Nanobody substitutions against a nuclear transport factor 2 family protein

A tryptophan sits on a strand of the target, a nuclear transport factor 2 family protein from Flavobacteriaceae, in a site formed by strands, helices and loops. All structures and outcomes here come from computer predictions, with nothing measured in a laboratory.

Target sequence: MTKINIQADCNNAPKKEFLKDFNIAFASADTDFLLNHVDENIQWTIYGDKKIEGKKHFEKAILEMKNYVADEMNIFTIITHGVEAAVNGSMKIKDSIYNFCDIYQFKSLGVKPLQKCILMLSKKIRP

Starting nanobody: QVQLQESGGGLVQAGGSLRLSCAASGNYGDVYTTGWYRQAPGKEREFVAAIPLFGITNYADSVKGRFTISRDNAKNTVYLQMNSLKPEDTAVYYCASGGGEYWGQGTQVTVSS

Predicted complex (target, then binder):
């Protein structure tokens, strides 16, 4: 039920297409997709909150968030360089809007799996 | 195994305040989402508030503007600040993990008129 609006151009960039799909899966709580695309040693750092290490803990954390499916997700920009990438956008969850800027690191060579995700979330855009 | 323990309940006059605590302990199991629920005598347990990752707080309509949930990760503790209490807030308050795996034993809150 998540409304998806993609402003980013993923043209001919498999990593950008993957990051688009990964963020959509996160917004819609598609836990199987998320788990199949992170490394066993995934590091998930949520600034101002927690650092989550390992796929087992990552799974527990995303399962505990199943009730926080976004009503709307906008993806504004996707940038990739080498094994690193950034995605920014916004999500509407319940009655609040959140801006995010995520940093991703791929394990080494391919599009997947993700080895590291650093999330910066800023609550509430005022008009 | 994670154990959740509520504290801070008690008797308070209408219009008063209480702060509940939910402390997590045990085998260092991680609880990433914590919720507060309450059950008044003869009623179904109802949702009160939750704090998942990212601090995306959520409240039942009946407590919005009066209750505030917060988290101190260094202490593995989640708080429920309850202001402007009403007799209708009288209940046993439980904290629980977001997956429903772990529940506290409950703490009684009684609001007298």
């Amino acid at each position: 039920m998540t409304k998806i609006n993609i402003q980013a151009d993923c043209n001919n960039a498999p990593k950008k297409e993957f990051l688009k799909d990964f963020n959509i899966a996160f917004a819609s709580a598609d836990t199987d997709f998320l788990l199949n695309h992170v490394d066993e040693n995934i590091q998930w750092t949520i600034y101002g909150d927690k650092k989550i290490e390992g796929k087992k803990h990552f799974e527990k954390a995303i399962l505990e968030m199943k009730n926080y499916v976004a009503d709307e997700m906008n993806i504004f920009t996707i940038i990739t360089h080498g094994v690193e990438a950034a995605v920014n956008g916004s999500m509407k969850i319940k009655d609040s809007i959140y801006n995010f800027c995520d940093i991703y690191q791929f394990k080494s060579l391919g599009v997947k799996p993700l080895q590291k995700c650093i999330l910066m979330l800023s609550k509430k855009i005022r008009p | 195994q994670v154990q959740l323990q509520e504290s801070g309940g008690g008797l308070v006059q209408a219009g008063g305040s209480l702060r509940l605590s939910c402390a997590a302990s045990g085998n260092y199991g991680d609880v990433y989402t914590t919720g507060w629920y309450r059950q008044a005598p003869g009623k179904e347990r109802e949702f009160v508030a939750a704090i998942p990752l990212f601090g995306i707080t959520n409240y039942a309509d009946s407590v919005k503007g009066r209750f505030t949930i917060s988290r101190d990760n260094a202490k593995n503790t989640v708080y429920l600040q309850m202001n402007s209490l009403k007799p209708e807030d009288t209940a046993v308050y439980y904290c629980a993990s977001g997956g429903g795996e772990y529940w506290g034993q409950g703490t009684q809150v009684t609001v007298s008129s």

Numbering runs sequentially along each chain rather than by an antibody scheme. Substitutions are always in the nanobody. Each variant is built on and compared with the incumbent, the best design so far.

Problem: In CDR1, D30 grazes target H57, K60 and E64. In CDR2, F54 rests against target F26, W44, I46, M65, L119 and L121. What does D30N+F54L do?

Solution: Predicted affinity is far lower, and no reliable binding mode emerges. Removing a charge or shrinking the hydrophobic side chain might matter in this setting, but the pair does not separate them.

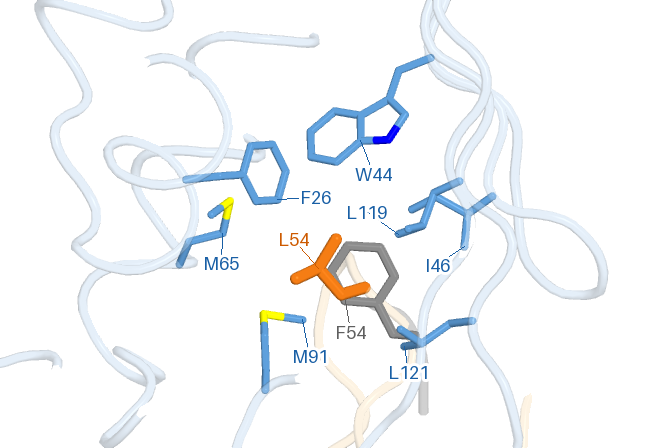
F54L beside target F26, W44, I46 and L119, with the old side chain gray, the new one orange and target residues blue. Dashes in these pictures mark polar contacts in a single prediction; only those that persist from model to model count as bonds in the text.

Problem: Binder T33 packs against and hydrogen-bonds to target E64, while F54 occupies the hydrophobic patch. How does T33V+F54A fare?

Solution: It is a much poorer predicted binder, with no dependable placement. Alanine plausibly leaves the patch unfilled, though the threonine hydroxyl disappears too.

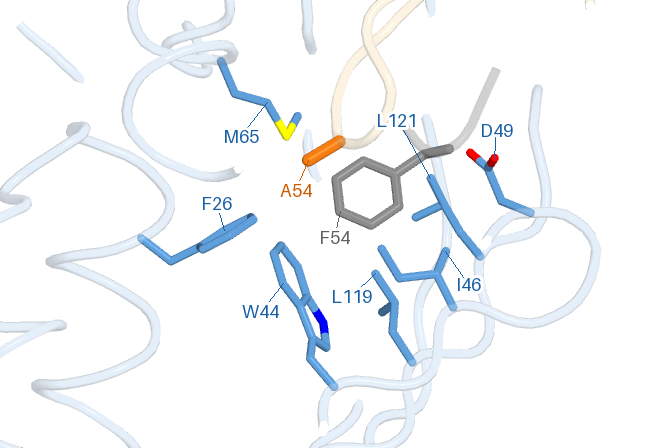
F54A, overlaid on the incumbent's pose, among target F26, W44, I46 and M65.

Problem: Binder V31 only brushes target K50 and E64. What follows from V31I?

Solution: The predicted loss is large, and the complex becomes uncertain. The loop may lack room for a bigger branched residue, but valine's sparse contacts do not explain the result.

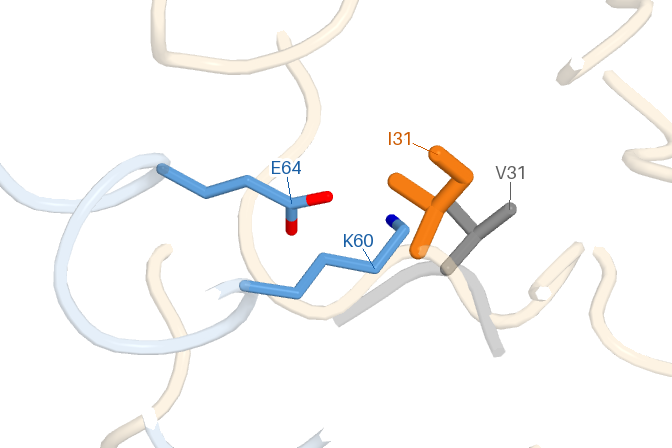
V31I near target K60 and E64.

Problem: Binder P52 lies against target Y68, close to F54 in CDR2. What happens with P52L+F54L?

Solution: The modelled interface improves, and this variant becomes the incumbent. L52 reaches target M65 as well as Y68. L54 retains target F26, I46 and L119 and the backbone hydrogen bond to D49, while binder T57 gains hydrogen bonds to target Y98 and K124. Leucine evidently can serve at 54, perhaps because replacing proline adds packing and lets the loop adjust.

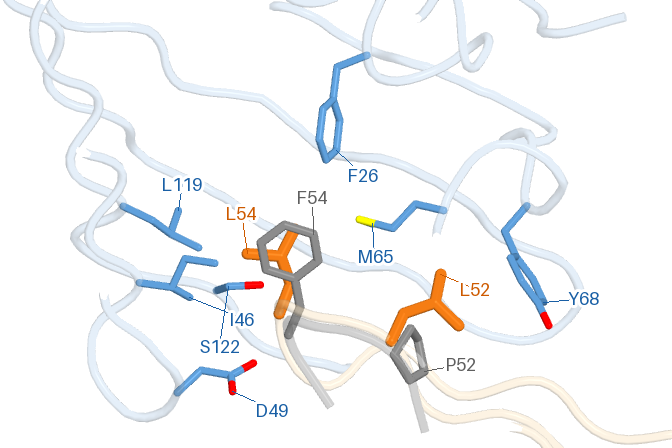
P52L+F54L with target F26, I46, M65, Y68 and L119.

Problem: Binder T33 contacts target E64, and G55 skims target D49 and Y98. How does T33V+G55S compare?

Solution: Predicted affinity is about the same, so the incumbent stays. V33 keeps the backbone hydrogen bond to target E64 and adds packing with M65 and Y68, while binder L52 loses M65. S55 remains peripheral. The hydroxyl at 33 appears dispensable.

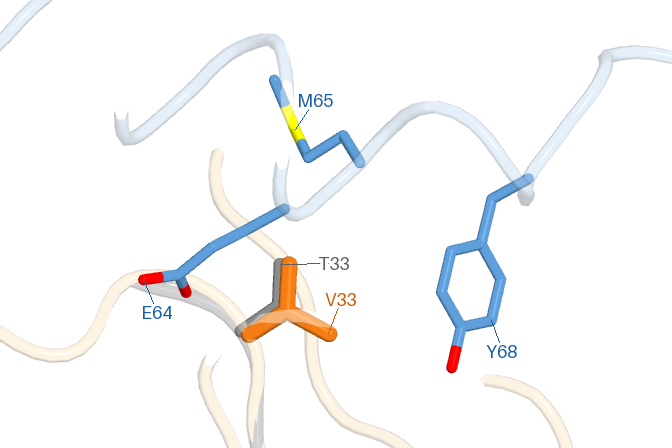
T33V beside target E64, M65 and Y68.

Problem: Binder L53 nestles among target W44, I46, K50, I52 and M65. In CDR3, E101 forms a salt bridge with target K60. What does L53Y+E101Y bring?

Solution: The modelled interface deteriorates sharply, leaving no trustworthy pose. Tyrosine may be too bulky for the leucine's pocket, and removing the salt bridge could also contribute.

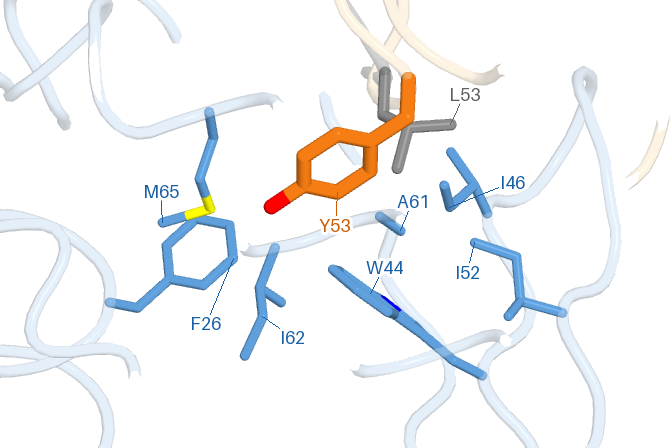
L53Y among target W44, I46, I52 and M65.

Problem: Binder V31 now hydrogen-bonds through its backbone to target K50, while Y102 in CDR3 has no lasting contact. What is the effect of V31T+Y102G?

Solution: Predicted binding is essentially unchanged, and neither substitution is kept. T31 preserves the backbone bond, G102 stays out of contact, and binder T33 adds a hydrogen bond to target E64. Threonine probably fits because, unlike isoleucine, it matches valine in size.

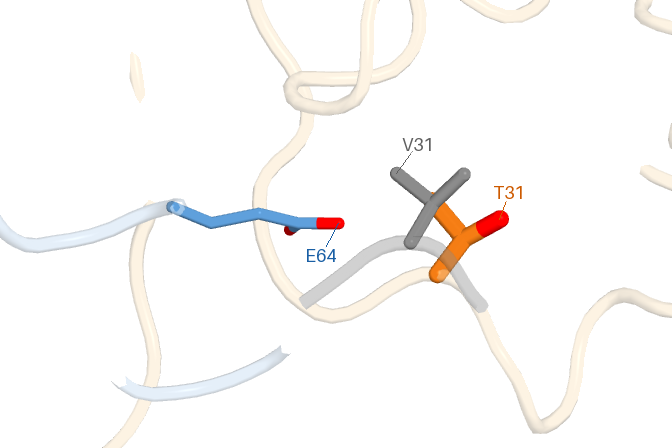
V31T near target E64.

Problem: Binder D30 now leans on target K60. What does D30N do alone?

Solution: The prediction is level with the incumbent, which remains. N30 hydrogen-bonds to target H57 and, through its backbone, to K60, but binder T57 loses its bonds to target Y98 and K124. The charge at 30 seems unnecessary in this background.

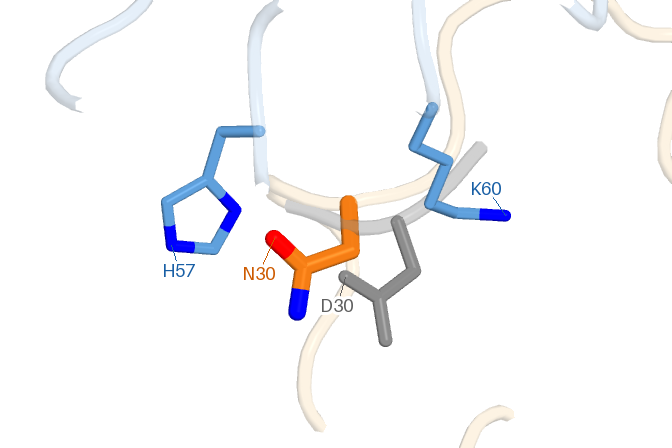
D30N with target H57 and K60.

Problem: Binder Y32 spans target K50, I52, K60, A61 and E64, and binder I56 meets target I93 and Y98. How does Y32M+I56Y perform?

Solution: This is a far poorer predicted binder. Y56 adds target M91, but M32 keeps only E64, and binder T33 and L54 lose their backbone bonds to the target. Losing the broad aromatic contact at 32 is a likely cause, although crowding at 56 cannot be excluded.

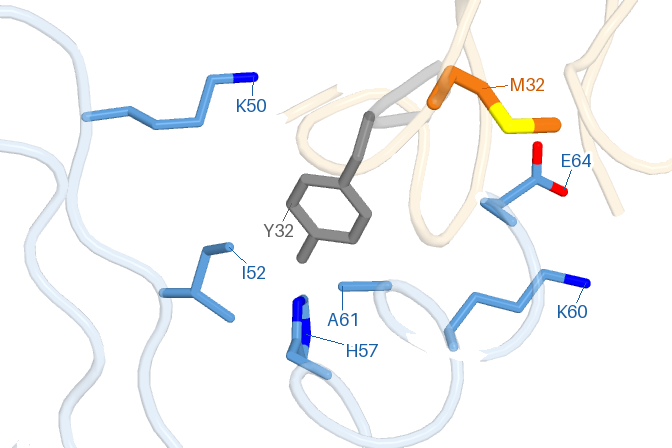
Y32M amid target K50, I52, K60, A61 and E64.

Problem: Binder L53 sits by target W44 and I46, and G99 in CDR3 scarcely reaches target E64. What comes of L53K+G99N?

Solution: A large predicted loss follows, without a well-defined complex. Burying a lysine charge among hydrophobic residues is probably costly, though N99 may share responsibility.

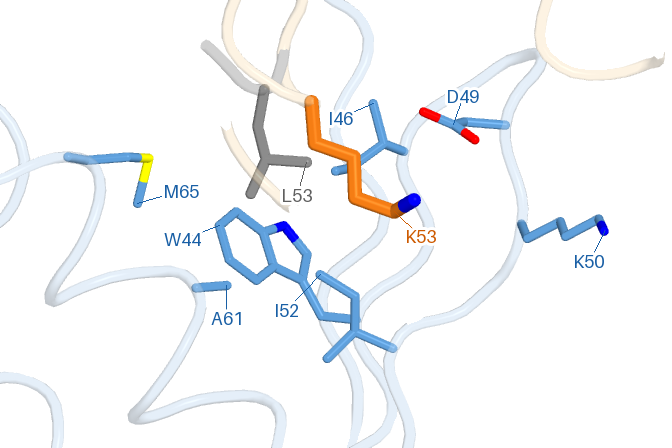
L53K among target W44, I46, K50 and M65.

Problem: Binder L52 covers target M65 and Y68, next to L53 in its pocket. What about L52F+L53S?

Solution: Predicted affinity is much lower. F52 keeps the same partners, whereas S53 only brushes target I46, D49 and M65. The contacts suggest that a small polar residue leaves the pocket underfilled, without ruling out a cost from F52.

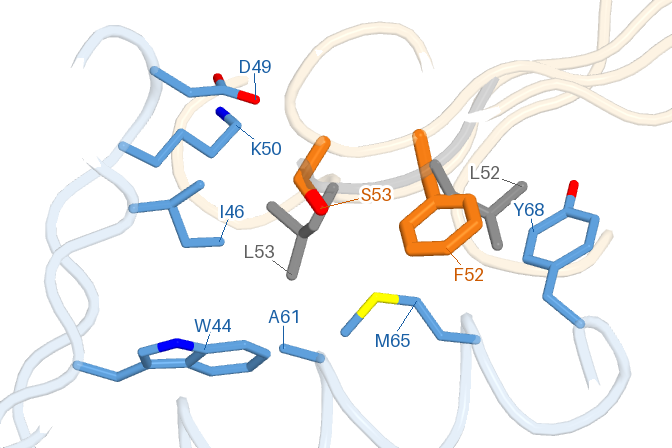
L52F+L53S with target W44, I46, M65 and Y68.

Problem: Binder G55 lies at the edge of target D49 and Y98, and binder N58 rests on target Y68. Where does G55K+N58D lead?

Solution: It gives a predicted gain, and both substitutions carry forward. K55 lies along target D49 and hydrogen-bonds to the G48 backbone. D58 hydrogen-bonds to target Y68 and forms a salt bridge with K94. Each new charge sits near an opposite one, so either or both may help.

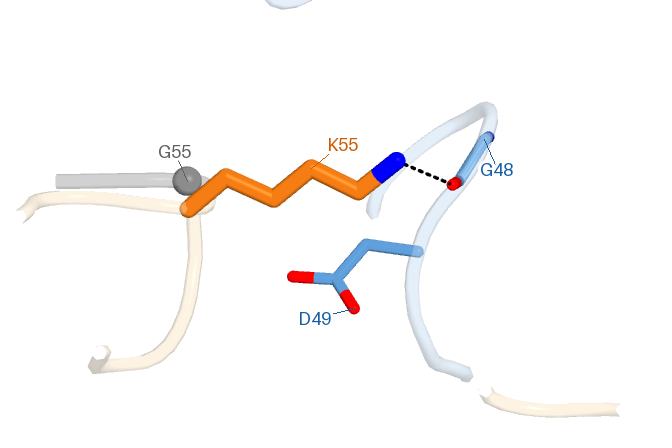
G55K beside target G48 and D49.

Problem: Binder D58 engages target Y68 and K94. What happens when D58E lengthens it?

Solution: The variant is a poorer predicted binder, so aspartate stays. E58 touches target Y68, I93 and K94 but lacks the hydrogen bond and salt bridge. Binder E101 also loses its bridge to target K60, though binder D30 gains one to target K50. The extra methylene probably moves the carboxylate out of position.

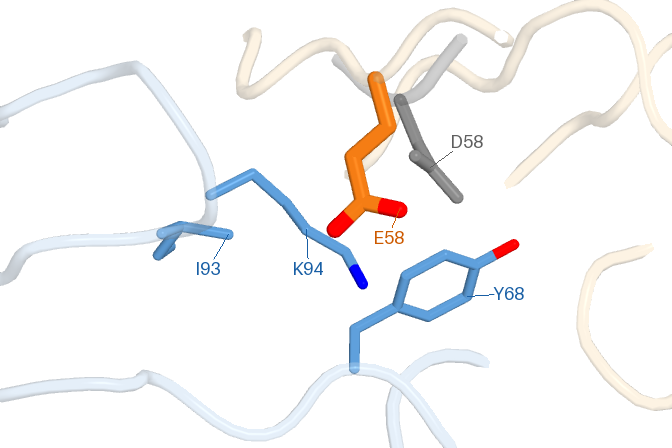
D58E with target Y68, I93 and K94.

Problem: Binder A50 makes glancing contact with target Y68, while the pocket around binder L53 now includes target A61. How does A50Y+L53D fare?

Solution: The modelled interface deteriorates severely, and the nanobody has no reliable placement. A carboxylate likely suits this hydrophobic pocket badly, though the added bulk at 50 is not tested separately.

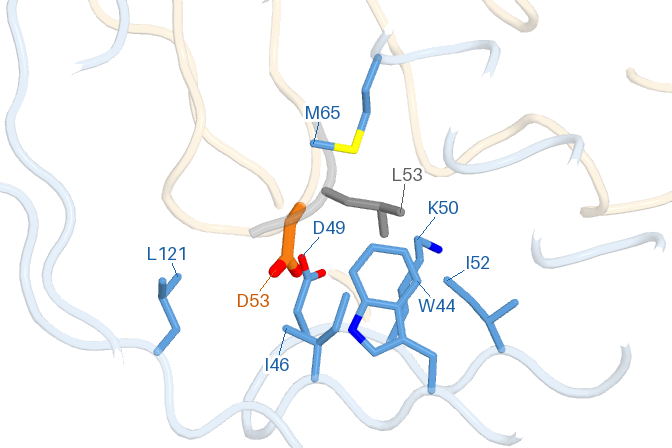
L53D, overlaid on the incumbent's pose, near target W44, I46, D49 and M65.

Problem: Binder G99 has no side chain and hardly meets target E64. What does G99F change?

Solution: Predicted affinity is higher, making this the incumbent. F99 packs against target E64 and Y68. Binder V31 regains its backbone bond to target K50 and binder L54 reaches target M65, while binder Y32 and T57 lose backbone bonds. The ring probably helps by covering surface that glycine leaves open.

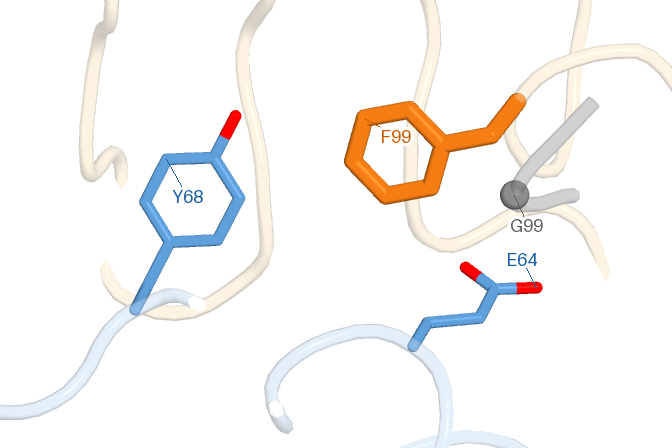
G99F beside target E64 and Y68.

Problem: Binder I56 rests on target I93 and Y98, and binder D58 pairs with target Y68 and K94. What results from I56F+D58S?

Solution: There is a large predicted loss, and the incumbent stands. F56 adds target M65 as binder L54 loses it. S58 still hydrogen-bonds to target Y68 but gives up its packing and the K94 salt bridge. The missing charge, the larger ring or both may be responsible.

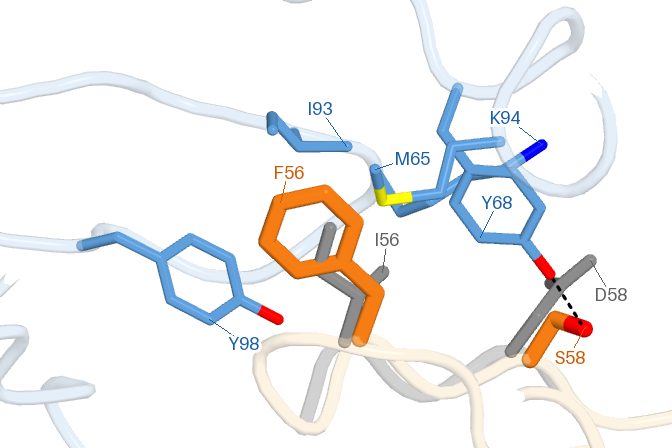
I56F+D58S with target M65, Y68, I93, K94 and Y98.

The best design overall carries P52L+F54L+G55K+N58D+G99F. It is a far better predicted binder than the start, with a confidently modelled interface.

Final nanobody: QVQLQESGGGLVQAGGSLRLSCAASGNYGDVYTTGWYRQAPGKEREFVAAILLLKITDYADSVKGRFTISRDNAKNTVYLQMNSLKPEDTAVYYCASGFGEYWGQGTQVTVSS

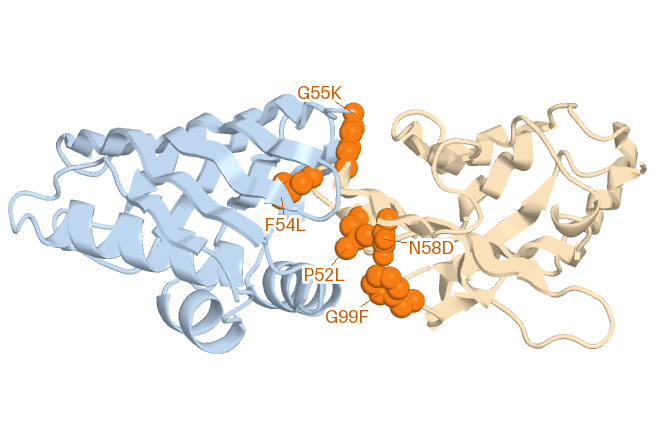
The whole final complex, with the target pale blue, the binder pale orange and side chains that differ from the start as orange spheres.

The predictions favor a hydrophobic CDR2 core: leucine at 53 against target W44, I46 and M65, flanked by leucines at 52 and 54, with isoleucine at 56 against target I93 and Y98. Around it they favor complementary charges, with lysine at 55 near target D49 and aspartate at 58 reaching target K94 and Y68. Aromatic binder residues Y32 and F99 cover the surface around target E64, and binder E101 pairs with target K60.

The clearest things to avoid are isoleucine at 31 and glutamate at 58, each a predicted loss on its own. The predictions also disfavor charged, small polar or bulky aromatic residues at 53, alanine at 54, methionine at 32, aromatics at 56 and serine at 58, although that evidence comes entirely from paired substitutions.